# Substitutions in a minibinder against a flavin reductase like protein

The target was a flavin reductase like domain-containing protein from Pseudomonadota.

Target sequence: MMDQREFRTTLGHFPTGVAVVTTHDADSGPVGVTVSSFNAVSLEPALVLFSIGKTSPCHRSFDAAEGIAIHVLGHDQHELSTRFARGGTEKWAGLDYVRGKSGSPLLSDALAIFECRPYARYDGGDHTIFVVEVQSLRARDGEPLVFCRGSYRALAETAVC

Starting binder sequence: GMTIDEKVEKLYEKVKEIDPNANEQSFYYYMYQAVEWLTALGKSDEDKKYLLQEYAKDFLKQR

The two are predicted to dock like this:
Amino acid sequence: MMDQREFRTTLGHFPTGVAVVTTHDADSGPVGVTVSSFNAVSLEPALVLFSIGKTSPCHRSFDAAEGIAIHVLGHDQHELSTRFARGGTEKWAGLDYVRGKSGSPLLSDALAIFECRPYARYDGGDHTIFVVEVQSLRARDGEPLVFCRGSYRALAETAVC
Amino acid sequence: GMTIDEKVEKLYEKVKEIDPNANEQSFYYYMYQAVEWLTALGKSDEDKKYLLQEYAKDFLKQR
Repeated sequence: MMDQREFRTTLGHFPTGVAVVTTHDADSGPVGVTVSSFNAVSLEPALVLFSIGKTSPCHRSFDAAEGIAIHVLGHDQHELSTRFARGGTEKWAGLDYVRGKSGSPLLSDALAIFECRPYARYDGGDHTIFVVEVQSLRARDGEPLVFCRGSYRALAETAVC
Repeated sequence: GMTIDEKVEKLYEKVKEIDPNANEQSFYYYMYQAVEWLTALGKSDEDKKYLLQEYAKDFLKQR
């Protein structure tokens, strides 16, 4: 049996970016959740993935989604990251957003935005792996938000050679 | 009783007493990632609140 705390802390040695994934739910309106599971999958077709817990309240919204937006966060967006990691319905209160072509909420200040449609879903144990096809994308200048060993981090300025 | 959010806030205050430099947003995100994982495992809210104490200790050790 795997020690789940040790598994989690060991995973934390792998630095990730931070993303917020969003969709529109016919019943509840805008839906969003912060993930560290965003990754590239394929160039042709252009595919990326993220995972959502099967018992998460937002899971059914992503499972039924016709459009999904993925927001790579900038280093100055750690408050937005924490906001969308919390449970509850107040995530969207007072937050400016527009709706993209597929109806998904867009958080326009993100470092990069991918507007996507569903491609495939896979069983990932207690999570569903969502593979989505990128329909459009854009990015702005800026530094990414990084999370590693329990903390938001910045990229180092100088590489060691 | 106490909500998950109230528990996380209470744990932040304890963490700050031990490490005054603990970053609030990093702690909250670290803890809400833990909440998501525990929810995915099907833990009750009472079990989550108990286990979050151990995750707060893990946050401090990664400093």

All structures and effects on binding described here were computed, not measured.

## Round 1: Q25→A and E36→Q

The variant with Q25→A and E36→Q, both in the binder's second helix, was predicted to bind better than the starting design. Q25 had lain against the target's H78, E79, T82 and Y152 and hydrogen-bonded to T82, whereas alanine kept only H78 and Y152. E36 had hydrogen-bonded to the target's H127 and G53 backbone; the neutral glutamine turned to its T34 backbone instead.

Nearby, binder Y29 reached target V18, binder Y28 left target T82, and binder Y29 and Q33 lost their hydrogen bonds to target S36. The helix may have seated more comfortably, though neither substitution can be credited alone. This variant became the parent.

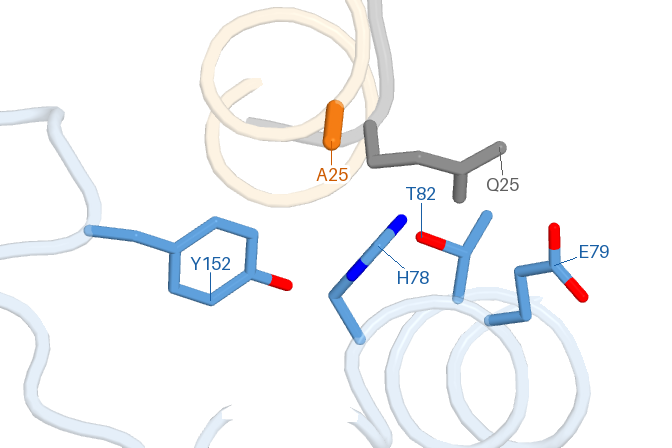
Q25→A, with the old side chain in gray, the new one in orange, and target H78, E79, T82 and Y152 in blue. Each close-up shows one of several predicted models, with close polar atoms joined by dashes; a bond that most other predictions lack is treated as absent in the text.

## Round 2: S26→D and Y29→F

When S26→D and Y29→F were made in the second helix, predicted binding stayed about level. Like serine, aspartate touched target S151 and bonded to the Y152 backbone, and it added a hydrogen bond to S151. Phenylalanine lost target V18 but retained T34, A85, F147 and Y152, suggesting that the tyrosine hydroxyl was dispensable. The parent was kept.

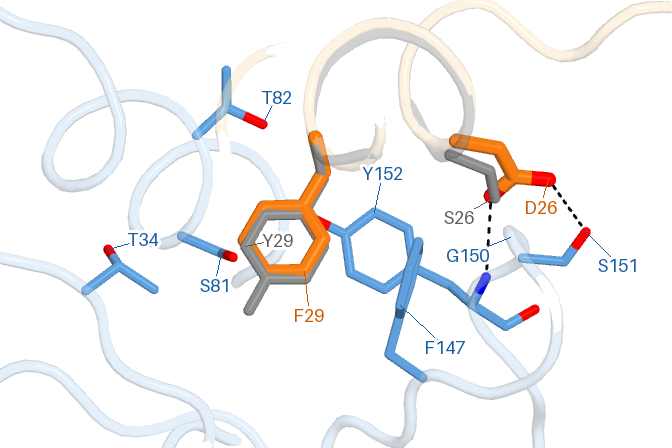
Y29→F and S26→D among target residues including T34, F147, S151 and Y152.

## Round 3: S26→E and D58→E

For S26→E with D58→E, predicted affinity was sharply down. E26 preserved serine's contacts and also leaned on target Y152. In the third helix, D58 had formed a salt bridge with target R5 and rested against T9, but glutamate only grazed them despite having the same charge. Binder Y29, Y30 and W37 also lost target A85, G150 and L11, respectively, so either longer acid may have disturbed the fit. Both were discarded.

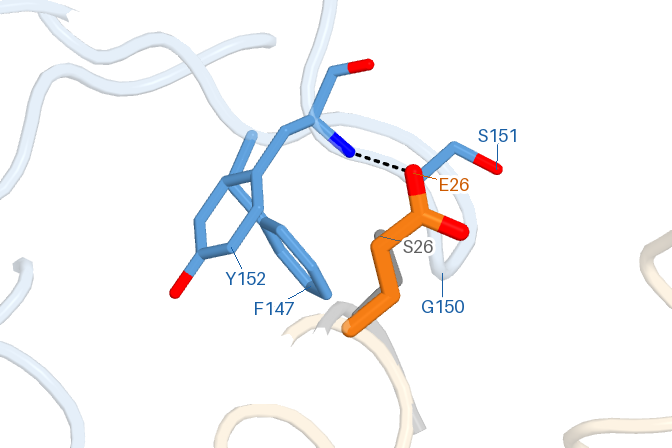
S26→E beside target F147, G150, S151 and Y152.

## Round 4: Y29→F, Q33→M and E54→D

The variant combining Y29→F, Q33→M and E54→D was predicted to bind better than the parent. Q33 had touched target F147, while methionine settled against the strand residues T34 and V35, where a flexible nonpolar chain could plausibly fit better than an amide. F29 retained target V18, T34, F147 and Y152 but lost A85. In the third helix, D54 still touched target R5, without the former salt bridge and backbone hydrogen bond.

Binder Q36 gained a hydrogen bond to the target's A85 backbone, and binder L41 met target Q4. Methionine is an appealing explanation for the gain, but it was not tested alone. All three substitutions passed into the new parent.

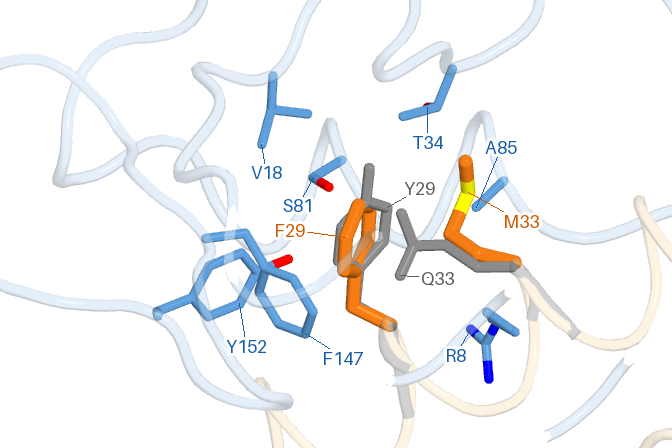
Y29→F and Q33→M with target residues including V18, T34, F147 and Y152.

## Round 5: D54→T and Q62→R

Making D54→T and Q62→R lowered predicted binding. Threonine stayed against target R5 but offered it no negative charge. In the binder's tail, Q62 had touched target R149 and bonded to the G150 backbone; arginine bonded to the R149 backbone instead. Binder D58 lost target T9, although binder D5 gained a salt bridge to target R86. A more positive binder may suit this arginine-rich surface poorly. The parent stood.

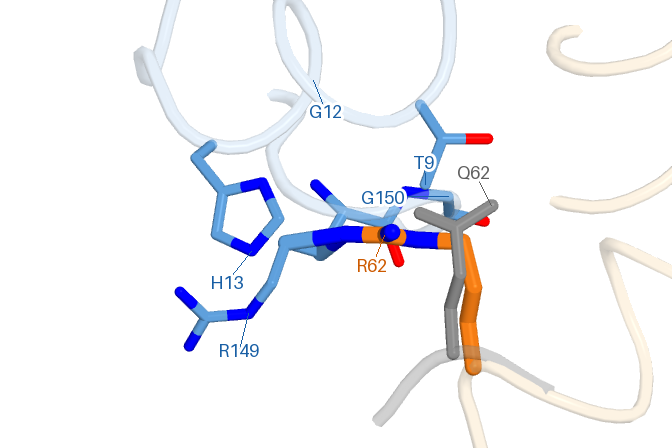
Q62→R near target T9, G12, H13, R149 and G150.

## Round 6: K14→E and S26→D

For K14→E with S26→D, computed affinity was essentially flat. Position 14, in the first helix, had no lasting contact with the target whichever charge it carried. D26 again added a hydrogen bond to target S151, and binder R63 exchanged its bond to target R153 for one to S151. Neither substitution was retained.

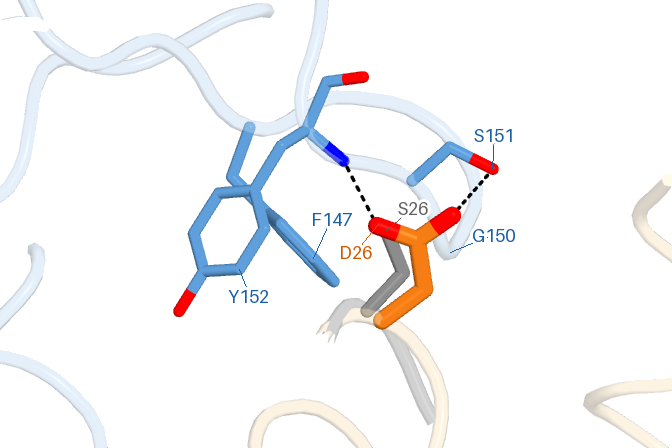
S26→D next to target F147, G150, S151 and Y152.

## Round 7: A25→I and F29→I

The A25→I and F29→I variant was predicted to bind far worse and was dropped. It could not be placed reliably on the target, so its contacts are unknown. In the parent, A25 sat against target H78 and Y152, and F29 against V18, T34, F147 and Y152. A branched isoleucine might crowd the first site or fail to replace the flat ring at the second.

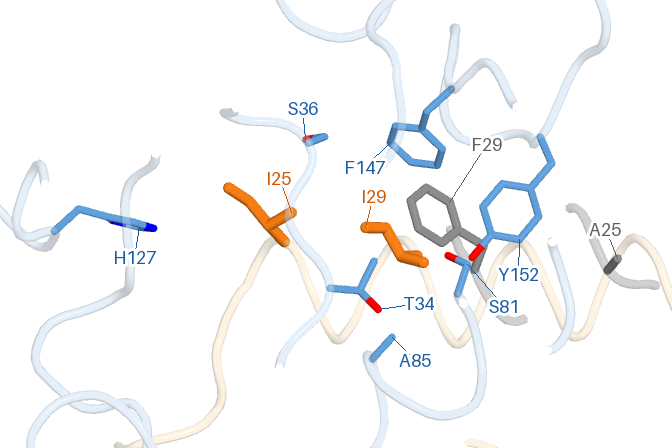
F29→I and A25→I with target residues including T34, A85, F147 and Y152.

## Round 8: A25→R, D58→Y and R63→E

With A25→R, D58→Y and R63→E introduced, predicted binding fell steeply, and no dependable complex emerged. Judging from the parent, arginine put a long charged chain where a methyl had met target H78 and Y152, and tyrosine removed the acid that paired with target R5. The terminal residue, whose backbone had bonded to target R153, reversed its side-chain charge. Any of these could have contributed, and none was kept.

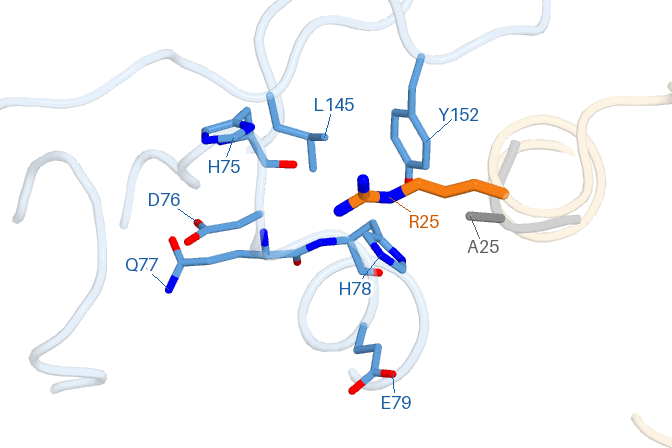
A25→R, laid onto the parent's pose, near target residues including H78, E79, L145 and Y152.

## Round 9: S26→D and F59→W

For S26→D with F59→W, predicted affinity hardly moved. In the third helix, F59 had only brushed target G150, whereas tryptophan lay against it and hydrogen-bonded to its backbone. D26 made its usual extra bond to target S151, and binder F29 gained target S81 and A85. These added contacts brought no clear benefit, and the parent remained.

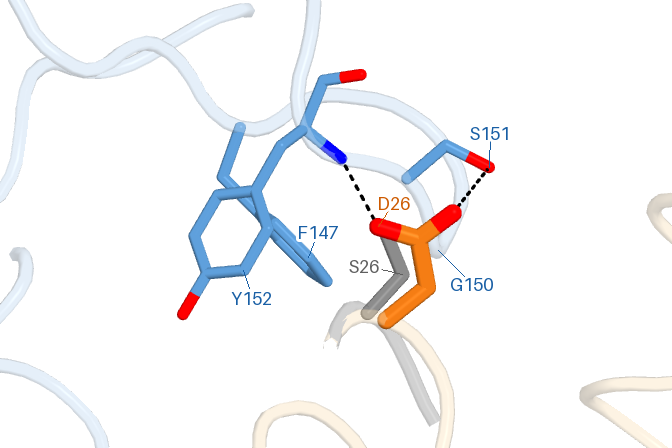
S26→D alongside target F147, G150, S151 and Y152.

## Round 10: K7→Q, S26→D and W37→D

The variant carrying K7→Q, S26→D and W37→D was expected to bind about as well as the parent. Position 7, in the first helix, stayed out of steady contact, and D26 behaved as before. In the second helix, W37 had rested on target L11; aspartate formed a salt bridge with target R8 instead, and binder Y30 gained a hydrogen bond to that arginine. The new polar contacts may have offset the lost hydrophobic one. The parent was unchanged.

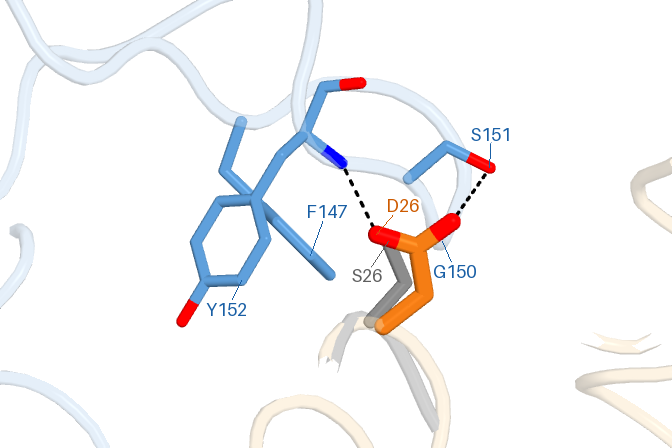
S26→D with target F147, G150, S151 and Y152.

## Round 11: S26→D, F59→W and Q62→L

When S26→D, F59→W and Q62→L were combined, modelled binding stayed roughly where it was. D26 and W59 repeated their bonds to target S151 and G150. Leucine still touched target R149 but, lacking a side-chain amide, lost glutamine's bond to the G150 backbone. Binder M33 and D58 slipped off target T34 and T9, respectively. Gains and losses perhaps cancelled, and nothing was carried forward.

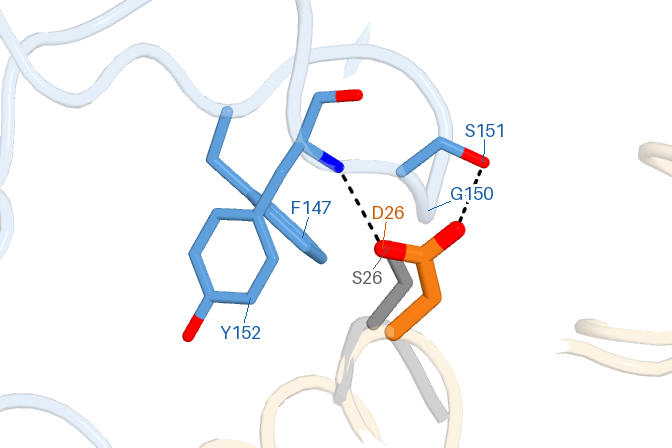
S26→D near target F147, G150, S151 and Y152.

## Round 12: S26→Y and Q36→H

For S26→Y with Q36→H, predicted affinity was far lower, with no trustworthy binding geometry. Tyrosine may have been too large for serine's place beside target S151 and Y152. Alternatively, histidine's rigid ring may have been unable to link the target's T34 and A85 backbones as glutamine had. The pair was set aside.

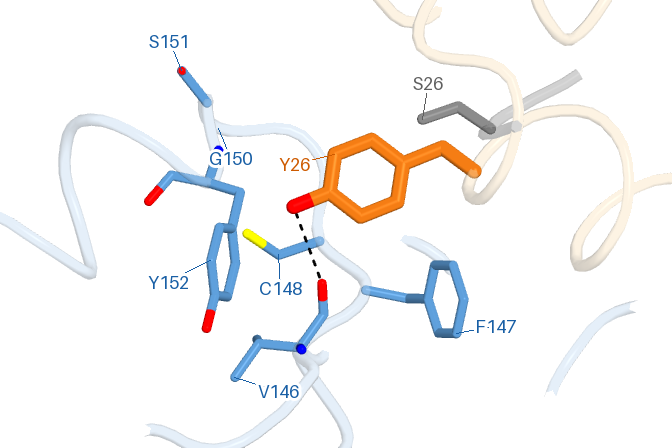
S26→Y among target residues including F147, G150, S151 and Y152.

## Round 13: S26→D and R63→Q

The S26→D and R63→Q variant was predicted to bind much like the parent and did not replace it. D26 again bonded to target S151. The terminal glutamine lost the backbone hydrogen bond to target R153 and merely skimmed R149, G150 and S151, while binder D5 paired with target R86. The terminal arginine therefore seemed to contribute little.

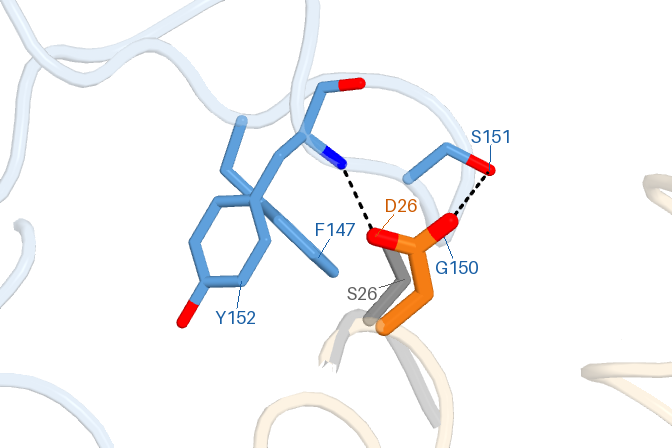
S26→D and neighbouring target residues F147, G150, S151 and Y152.

## Round 14: A25→V, F29→I and Q36→M

Introducing A25→V, F29→I and Q36→M sent predicted binding far down and left the binder's placement uncertain. As in round 7, a branched residue replaced the alanine facing target H78 and Y152, and the ring at position 29 was removed. Methionine also lacked the amide that had served the target's T34 and A85 backbones. These possible causes could not be separated, and the parent was retained.

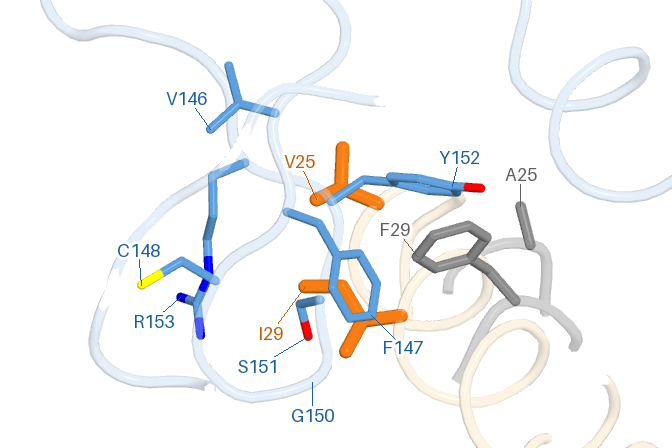
F29→I and A25→V, overlaid on the parent's pose, with target residues including F147, S151 and Y152.

## Round 15: D5→P, Y32→F and Q62→I

For D5→P, Y32→F and Q62→I together, computed affinity was down. Position 5 remained at the fringe of target R86, though proline could have affected the first helix. F32 kept tyrosine's contacts with target A85 and R86 and added T82. I62 touched target T9, R149 and G150 but lost the hydrogen bond to G150. Binder Q36 and R63 also lost their bonds to target A85 and R153. The extra packing apparently did not compensate, and the variant was dropped.

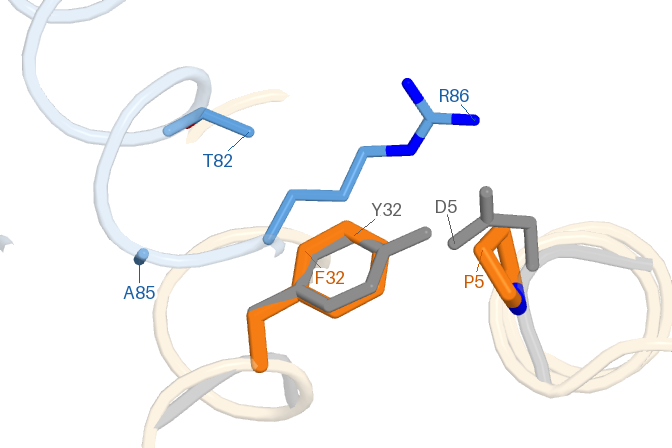
Y32→F and D5→P with target T82, A85 and R86.

## Round 16: S26→E and Y30→A

The S26→E and Y30→A variant was predicted to bind far worse and was not kept. The Y30 ring had lain against target R8, F147 and G150; alanine preserved only the backbone hydrogen bond to R8. E26 again leaned on target Y152, while binder A25 lost that residue and binder M33 lost target T34. Removing the ring is a plausible cause, but S26→E also accompanied the large drop in round 3.

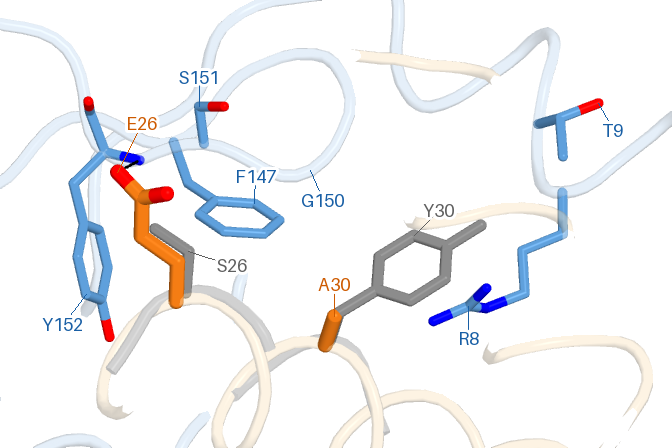
S26→E and Y30→A with target residues including R8, F147, G150 and Y152.

## Round 17: F29→S, A40→V and R63→H

When F29→S, A40→V and R63→H were made, predicted binding dropped heavily, and no reliable arrangement was found. A small polar serine probably could not fill the ring's place among target V18, T34, F147 and Y152. Valine added bulk where A40 had met target D126, and histidine replaced a terminal arginine that had seemed dispensable in round 13. The parent stayed.

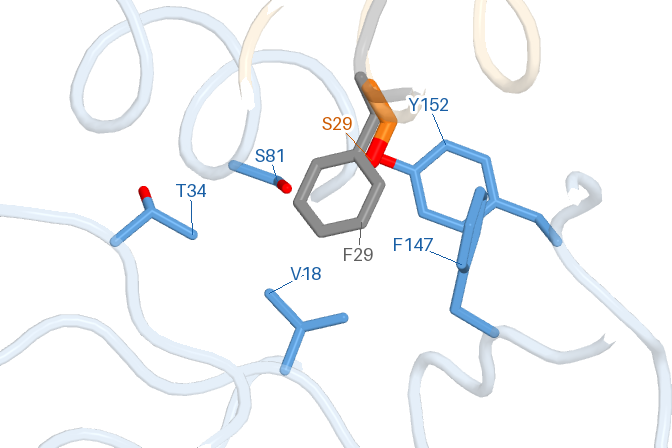
F29→S, placed on the parent's pose, with target V18, T34, S81, F147 and Y152.

## Round 18: Y32→F, M33→R and L41→Y

For Y32→F, M33→R and L41→Y, all in the second helix, expected affinity was sharply lower. Arginine exchanged methionine's packing against target T34 and V35 for a hydrogen bond to S36. F32 again added target T82, Y41 touched target Q4 as leucine had, and binder A40 lost target D126. A charge in methionine's site may have been costly, although Y32→F was also present in the decline of round 15. None was adopted.

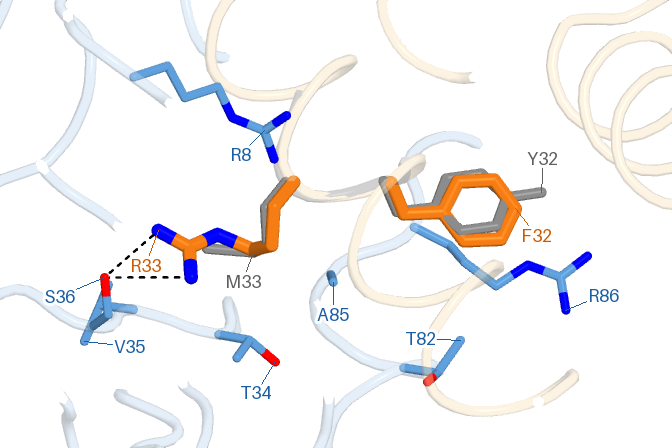
Y32→F and M33→R with target residues including T34, V35, S36, A85 and R86.

## The final design and what the target wants

The best design came from round 4. It carried Q25→A, Y29→F, Q33→M, E36→Q and E54→D, had a confidently modelled interface, and was predicted to bind far better than the start.

Final binder sequence: GMTIDEKVEKLYEKVKEIDPNANEASFYFYMYMAVQWLTALGKSDEDKKYLLQDYAKDFLKQR

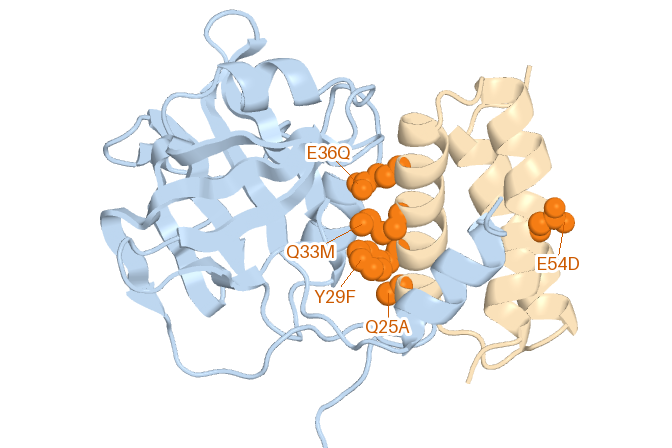
The final complex, with the target in pale blue, the binder in pale orange, and side chains that differ from the start as orange spheres.

The predictions favored an interface carried by the binder's second helix, though each preference is an inference because substitutions always came in groups. Position 25 suited a small residue against target H78 and Y152, and position 26 a short polar one, serine or aspartate, beside target S151. Aromatic rings at 29 and 30 covered the surface around target F147. Tyrosine at 32 met target A85 and R86, methionine at 33 lay on target T34 and V35, and glutamine at 36 bonded to the target backbone. Beyond that helix, the predictions favored aspartate at 58 opposite target R5, while binder positions 7, 14, 37, 59 and 63 each tolerated a change.

The changes to avoid, on these predictions, were larger residues at 25, glutamate or tyrosine at 26, loss of the ring at 29 or 30, arginine at 33, and replacement of the binder's Q36 or D58. Extra hydrogen bonds at the edge of the interface were not enough to improve predicted binding.